Client: An arginine on one of the target's loops faces a cluster of aspartates in my minibinder. The target is a DUF6597 domain-containing protein from Actinomyces.

Target sequence: MLTETSLGPGAVVWRSQNGAPTKVPADGCVDLIADSGAVWICGPQTRWLRSSATGDQGMLGLRLSAGTALRLLPDCLPELRDQSLSLDSVVSGPPNLRDLMLRAWGSAAPHAELAPLRPALDAPEPWSLLVSRAAAAGLRASEAARRLGCSDRTLRRRMLSTFGYGYATLLRIRRAERARALITVGTDLARARPRRAMPIRPICAGTSRAWWA

Starting binder: MTVKLIDNDDIELIEEEPDYVIFEVDDDVFGVRIDGDNVVGVAELGDDYYVERVELDGDDLKIYLYDASE

Structure prediction before any mutation:
């Protein structure tokens, strides 16, 4: 069973118990995960991964957008991309973070145990919110840079320091999320298309079905 | 399922499931959903390429793109 509760504009606390392994699509987020007396950091996820099964004791996670993760773990995001490490191996961040995560893991009210993190969780880095909106709108890098009032080179540099990955990667993650939503829920794809995504074209296949022709 | 791009190079597979794939060509992202032997959905996100045709040939999903950036 998986439960999720928002803990701020870029933070979700989740719990998984008695779950089978599953595929987790790339979301560009950082997770802190408490399990069986250990705390792990899963850096910015830019590729899909297979999650571990969870047992009766369960697993507690804190999922952070990049702008929120930067508040807790400055200067380590590029080095952690697509990696999972023990939190004990990471020297930056609040000194009591491990203990807070373990207390939350053992609590029926994990959001209450994580309350000391609220000042950071409520204040994601503001630029990260602007660039995430640009990627969600599907803007290519040069247009995003123009909208943000910076050069392409500055965008590239700030993406790495803020997210731990480049703008093209963020755009791919957002477009993949959108494409998945459009094709997996049985919605009318013609009505659900983004403004720039789908020309009206016939689809030619073994047994033809046109979504918009 | 094996995704093959016809007449274009650089495909990158993002997700592969029994009944759909998500992939990238340059900066454009595509989704293709299959039901049995039928292609039942196509999503196109980007401006440079559009799906002209999709064929299922055994385990091969053959995708033909039109380059609209010309």
């Amino acid at each position: 069973m998986l439960t999720e509760t928002s803990l701020g504009p870029g933070a979700v606390v989740w719990r998984s118990q008695n779950g089978a392994p599953t595929k987790v699509p790339a979301d560009g987020c950082v997770d802190l995960i408490a399990d069986s007396g250990a705390v792990w950091i899963c850096g910015p996820q830019t590729r899909w991964l297979r999650s571990s099964a969870t047992g009766d004791q369960g697993m507690l996670g804190l999922r952070l957008s990049a702008g929120t993760a930067l508040r807790l773990l400055p200067d380590c995001l590029p080095e952690l991309r697509d990696q999972s490490l023990s939190l004990d191996s990471v020297v930056s961040g609040p000194p009591n973070l491990r203990d807070l995560m373990l207390r939350a893991w053992g609590s029926a009210a994990p959001h209450a145990e994580l309350a000391p993190l609220r000042p950071a969780l409520d204040a994601p880095e503001p630029w990260s919110l602007l660039v995430s909106r640009a990627a969600a709108a599907g803007l290519r890098a040069s247009e995003a840079a123009r909208r943000l009032g910076c050069s392409d080179r500055t965008l590239r540099r700030r993406m790495l320091s803020t997210f731990g990955y480049g703008y093209a990667t963020l755009l791919r993650i957002r477009r993949a999320e959108r494409a998945r939503a459009l094709i997996t829920v049985g919605t009318d794809l013609a009505r659900a298309r983004p403004r720039r995504a789908m020309p009206i074209r016939p689809i030619c296949a073994g047994t033809s079905r046109a979504w918009w022709a | 399922m094996t995704v093959k791009l016809i007449d274009n190079d650089d495909i990158e597979l993002i997700e592969e499931e029994p009944d759909y794939v998500i992939f990238e060509v340059d900066d454009d992202v595509f989704g293709v959903r299959i039901d049995g032997d039928n292609v039942v959905g196509v999503a196109e996100l980007g401006d440079d390429y559009y799906v002209e045709r999709v064929e299922l040939d055994g385990d091969d999903l053959k995708i033909y793109l039109y380059d609209a950036s010309e």

Consultant: That is target R140, and beside it the binder's strands lie across an arginine-rich helix. Every structure and binding verdict here is computed rather than measured. Each round is compared with the incumbent, the best design so far.

Client: The first round changes D to E at position 27 and G to P at position 41. Binder D27 bonds to target R140 and R175, while G41 grazes target L189 and W211. Can these mutations be regarded as beneficial?

Consultant: Yes, they are predicted to help, and this becomes the incumbent. E27 keeps the R140 salt bridge and R175 backbone hydrogen bond, while P41 gains a backbone hydrogen bond with L189. The pose shifts, bringing binder V40 and V42 against target D188 and I183. Proline may steady this strand, though neither mutation is isolated.

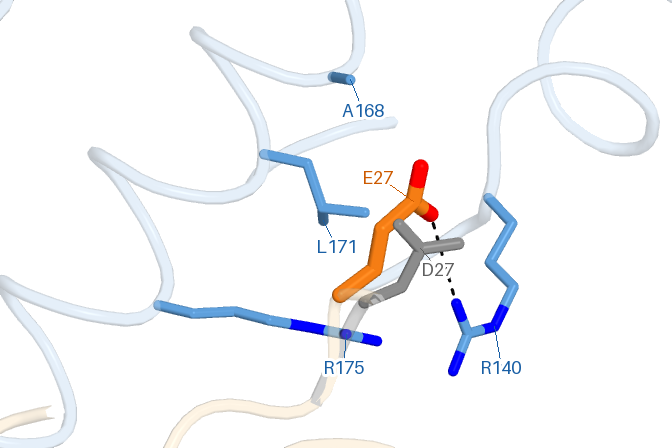
D to E at position 27 near target R140 and R175, with the old side chain gray, the new orange and target residues blue. Throughout, dashed lines are the polar contacts of just the one model drawn; the discussion ignores those that don't recur across predictions.

Client: How would binding shift with A to V at position 43 and L to E at position 65? Binder A43 rests on target A179 and L182; L65 brushes target I203.

Consultant: It would likely weaken sharply, and no reliable pose emerges. Valine may crowd a snug spot, or glutamate may disturb the fold.

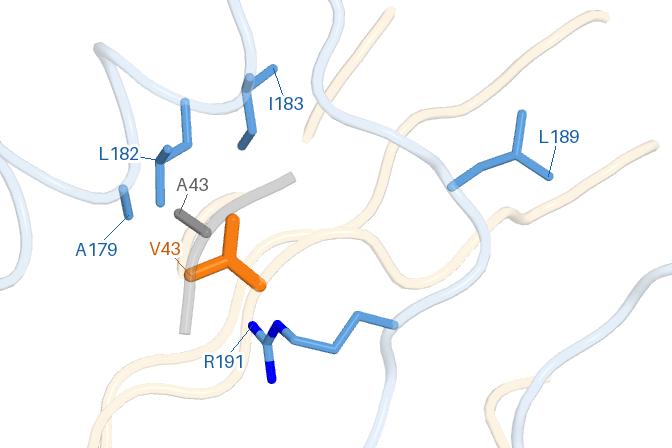
A to V at position 43, near target A179 and L182.

Client: Binder Y20 lies against target I183, and E24 pairs with target R172. What do Y to E at position 20 and E to K at position 24 do?

Consultant: They greatly weaken predicted binding, leaving the pose uncertain. Plausibly, glutamate is a poor partner for isoleucine and lysine repels R172.

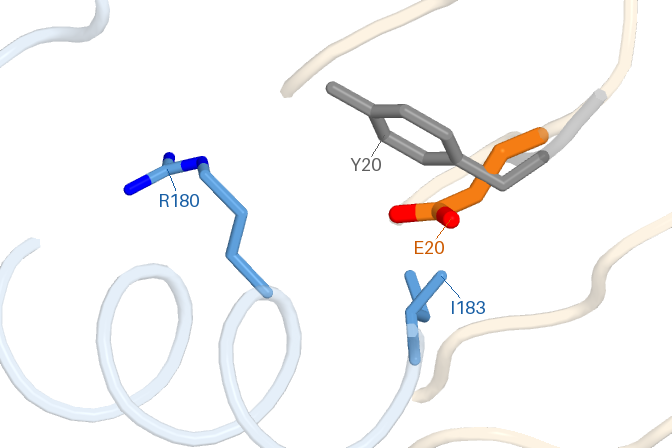
Y to E at position 20, near target R180 and I183.

Client: I only have budget for improvements. Do P to L at position 41 and G to P at position 46 qualify? Binder P41 bonds to target L189's backbone, and G46 skims target R175.

Consultant: They don't; predicted binding plunges, with no trustworthy pose. Leucine may loosen the strand, or proline may distort a loop that needs glycine's flexibility.

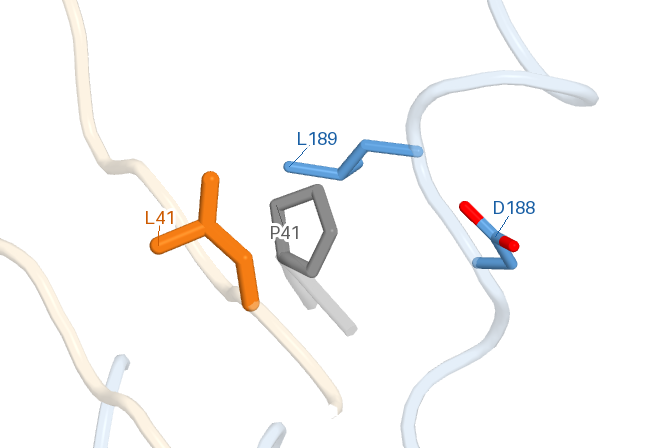
P to L at position 41, near target D188 and L189.

Client: Binder V25 has no lasting target contact, while V42 nestles against target I183 and G186. Tighter or looser after V to D at position 25 and V to A at position 42?

Consultant: Much looser, the predictions say, and the placement is unresolved. Alanine offers less packing surface, and aspartate may destabilize its strand.

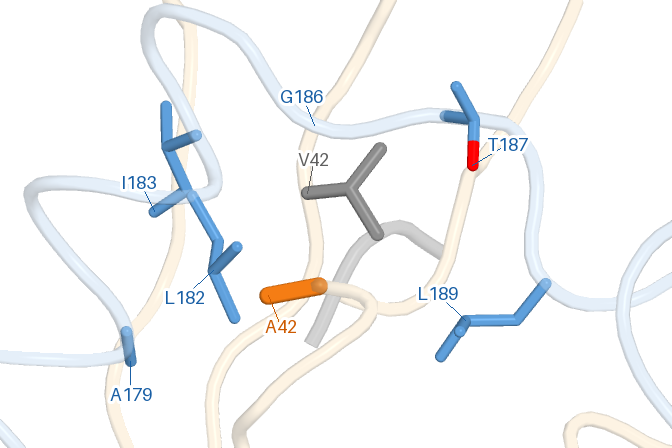
V to A at position 42, near target I183 and G186.

Client: Should D to T at position 28 with Y to R at position 66 bind worse than the incumbent? Binder D28 pairs with target R140; Y66 grazes target M198, I200 and R201.

Consultant: Yes, it is predicted to be worse. T28 only brushes target R175, and R66 finds no stable partner. The lost salt bridge is a plausible cause.

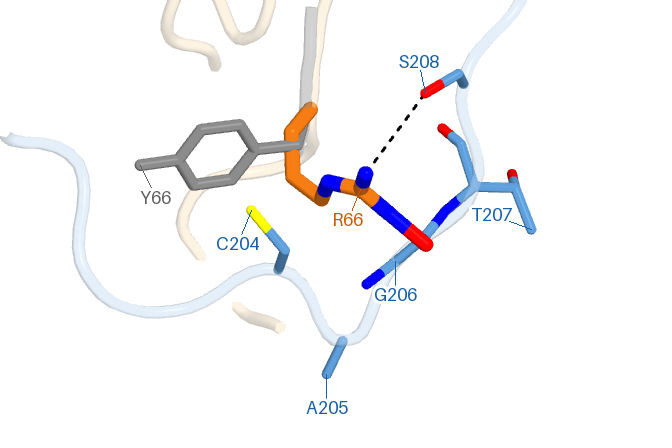
Y to R at position 66, near target residues C204 to S208.

Client: Are I to L at position 14 and I to Y at position 63 beneficial? Binder I14 leans on target R172 and A176, while I63 has no regular partner.

Consultant: No, they are inconsequential in the prediction. L14 keeps R172 but loses A176, and Y63 adds no contact. A similar hydrophobic side chain apparently suffices against arginine's carbon stem.

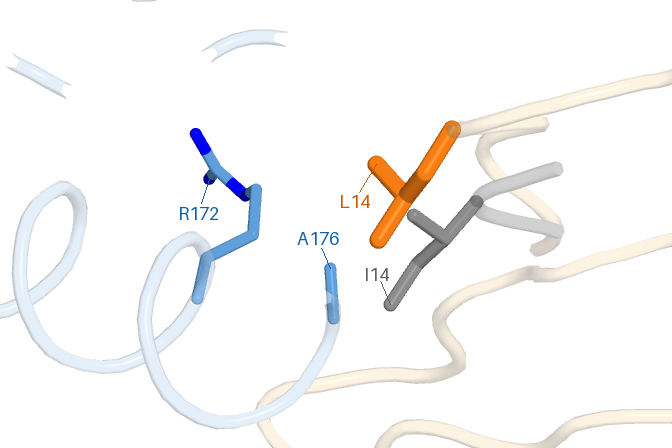
I to L at position 14, near target R172 and A176.

Client: Binder I6 skims target R209 to W211, and Y50 rests on target R193. How would binding shift with I to H at position 6 and Y to N at position 50?

Consultant: It would probably not shift. H6 grazes target R201 and N50 loses its contact, suggesting both positions are peripheral.

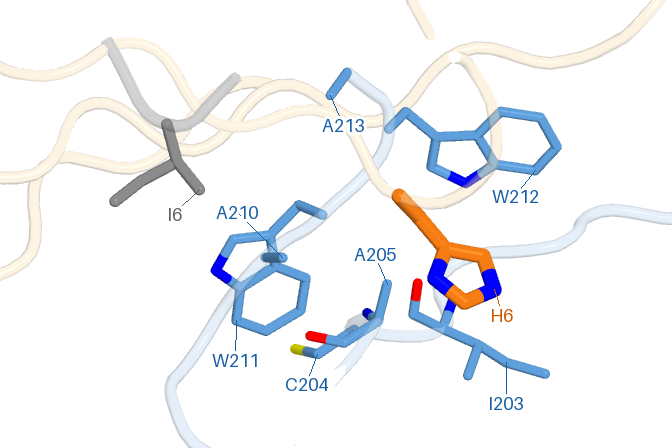
I to H at position 6, near target A210 and W211.

Client: What about E to S at position 17 and D to N at position 26? Binder E17 forms a salt bridge with target K23, and D26 a backbone hydrogen bond with target R140.

Consultant: Nothing notable; modelled binding holds steady. S17 hardly reaches K23, so that bridge seems dispensable. N26 keeps the hydrogen bond, which needs no charge.

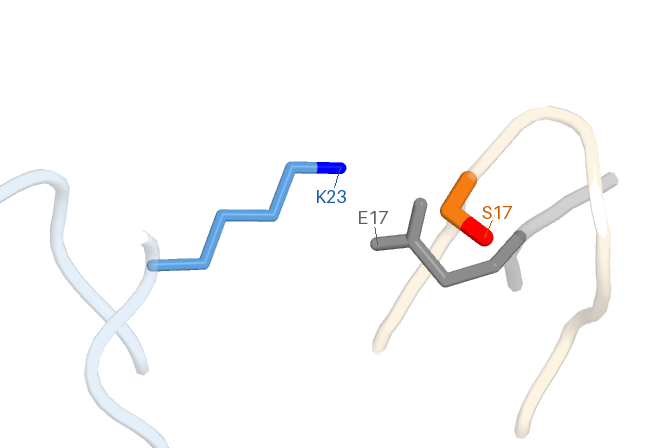
E to S at position 17, near target K23.

Client: Do I to E at position 22 and Y to F at position 64 earn a place in my budget? Binder I22 covers target A176, A179, R180 and I183; Y64 makes no consistent contact.

Consultant: They don't; expected binding falls steeply, with no dependable pose. I suspect the charge placed on a largely nonpolar patch, though F64 is not tested alone.

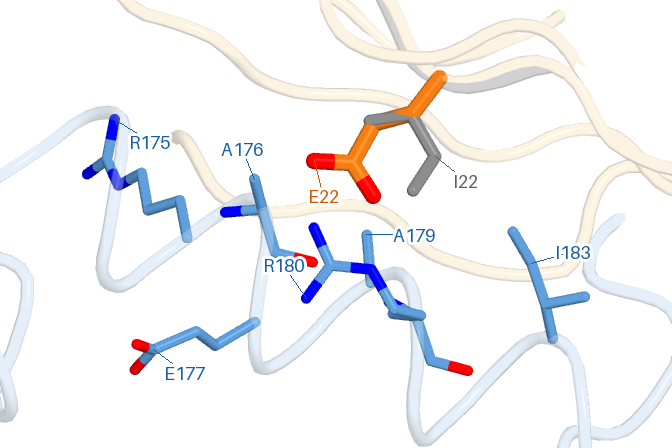
I to E at position 22, near target A176, A179, R180 and I183.

Client: Binder D47 pairs with target R140, and E70 has no fixed partner. Tighter or looser after D to K at position 47 and E to D at position 70?

Consultant: Looser, as modelled. K47 scarcely meets R140, and D70 remains unengaged. Replacing attraction with a like charge probably accounts for it.

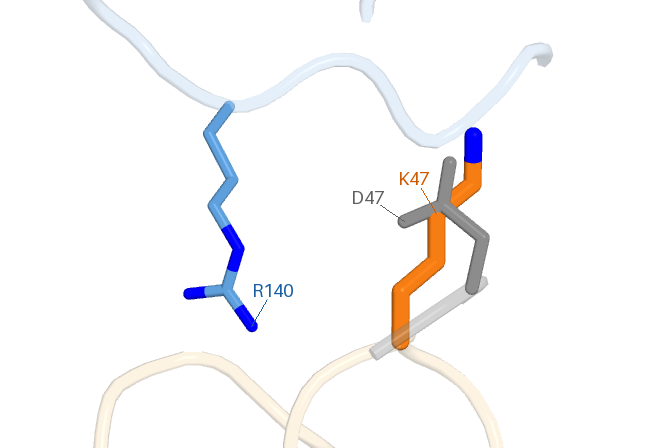
D to K at position 47, near target R140.

Client: Should N to G at position 8 with D to N at position 48 bind worse than the incumbent? Binder N8 brushes target R209, and D48 pairs with target R140.

Consultant: No, it is predicted to bind better and becomes the incumbent. The pose shifts, G8 has no lasting contact, and N48 gives up the salt bridge. The contacts don't explain this gain.

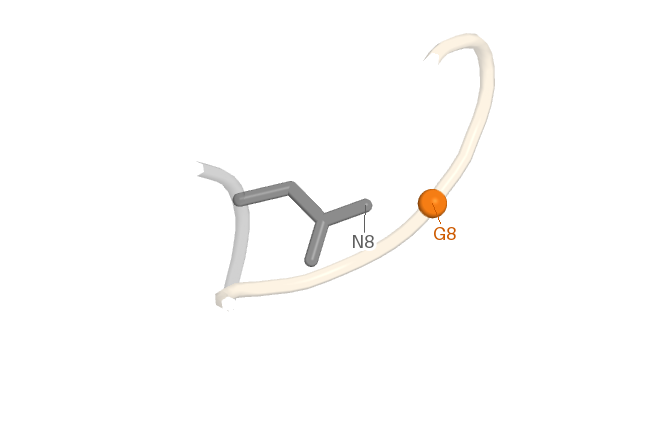
N to G at position 8, with no target residue close enough to draw.

Client: Binder I14 sits on target R172, and V29 on target R175. Are I to K at position 14 and V to G at position 29 beneficial?

Consultant: No, they are predicted to be highly detrimental, and no clear pose forms. Unlike leucine, lysine may repel R172, while glycine removes the side chain that meets R175.

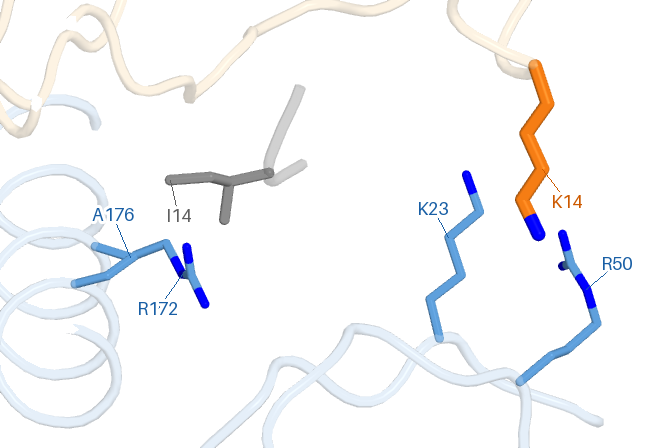
I to K at position 14, near target R172 and A176.

Client: How would binding shift with V to E at position 29 and L to V at position 45? Both binder residues press on target R175, and L45 also covers target R178 and A179.

Consultant: It would likely weaken drastically, without a credible pose. Glutamate might seem to suit arginine, but both failed replacements at 29 remove a hydrophobic side chain. Valine at 45 may also be too short.

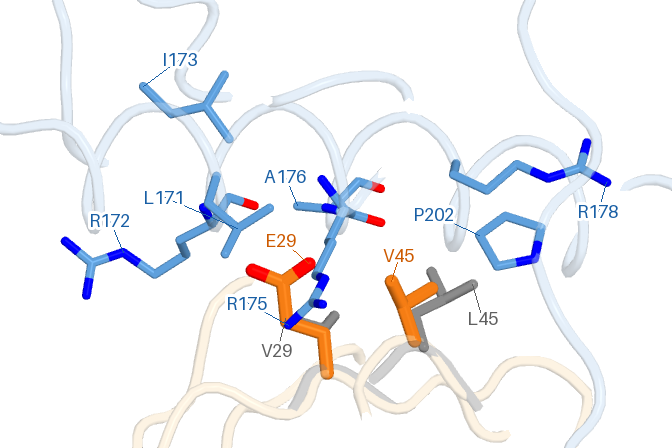
V to E at position 29 and L to V at position 45, near target R175 and R178.

Client: What do E to N at position 15 and E to Q at position 17 do? Binder E15 lies on target W48 and pairs with target R180, while E17 pairs with target K23.

Consultant: They weaken predicted binding greatly. N15 merely grazes target P25 and R180, and Q17 loses contact. Since serine is tolerated at 17, position 15 is the likelier cause.

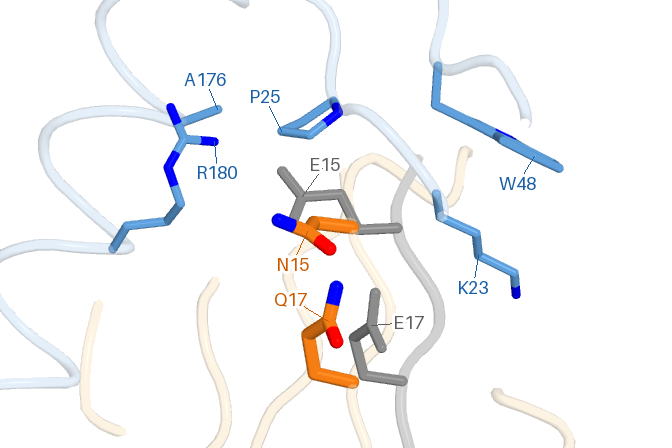
E to N at position 15 and E to Q at position 17, near target K23, W48 and R180.

Client: Which design is best overall?

Consultant: The one carrying G8, E27, P41 and N48, predicted to bind better than the start and with a confident interface.

Final binder: MTVKLIDGDDIELIEEEPDYVIFEVDEDVFGVRIDGDNVVPVAELGDNYYVERVELDGDDLKIYLYDASE

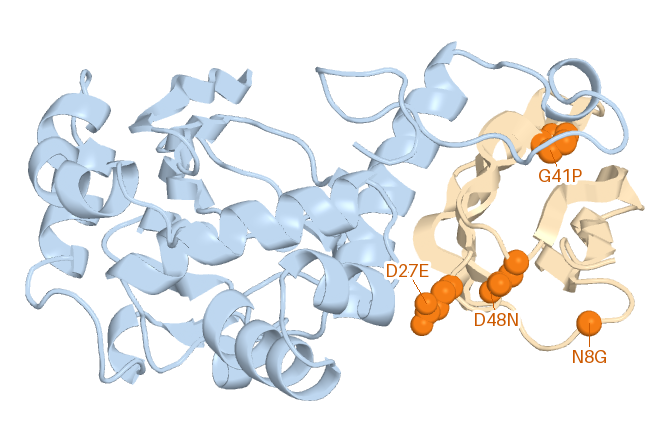
The final complex, with the target pale blue, the binder pale orange and the changed side chains as orange spheres.

Client: So what does this target want?

Consultant: With mutations always paired, single positions remain inferences. The predictions favor hydrophobic binder residues along the target helix: isoleucine or leucine at 14, Y20, I22, V29, V42, a small A43 and L45. They favor P41, whose backbone meets target L189, and acids around the edge: binder E15 for target R180, E24 for R172, and E27, D28 and D47 for R140. Charge looks optional at binder positions 17, 26 and 48. They disfavor lysine facing the target's arginines, acids in the hydrophobic center, and trimming the side chains that pack there.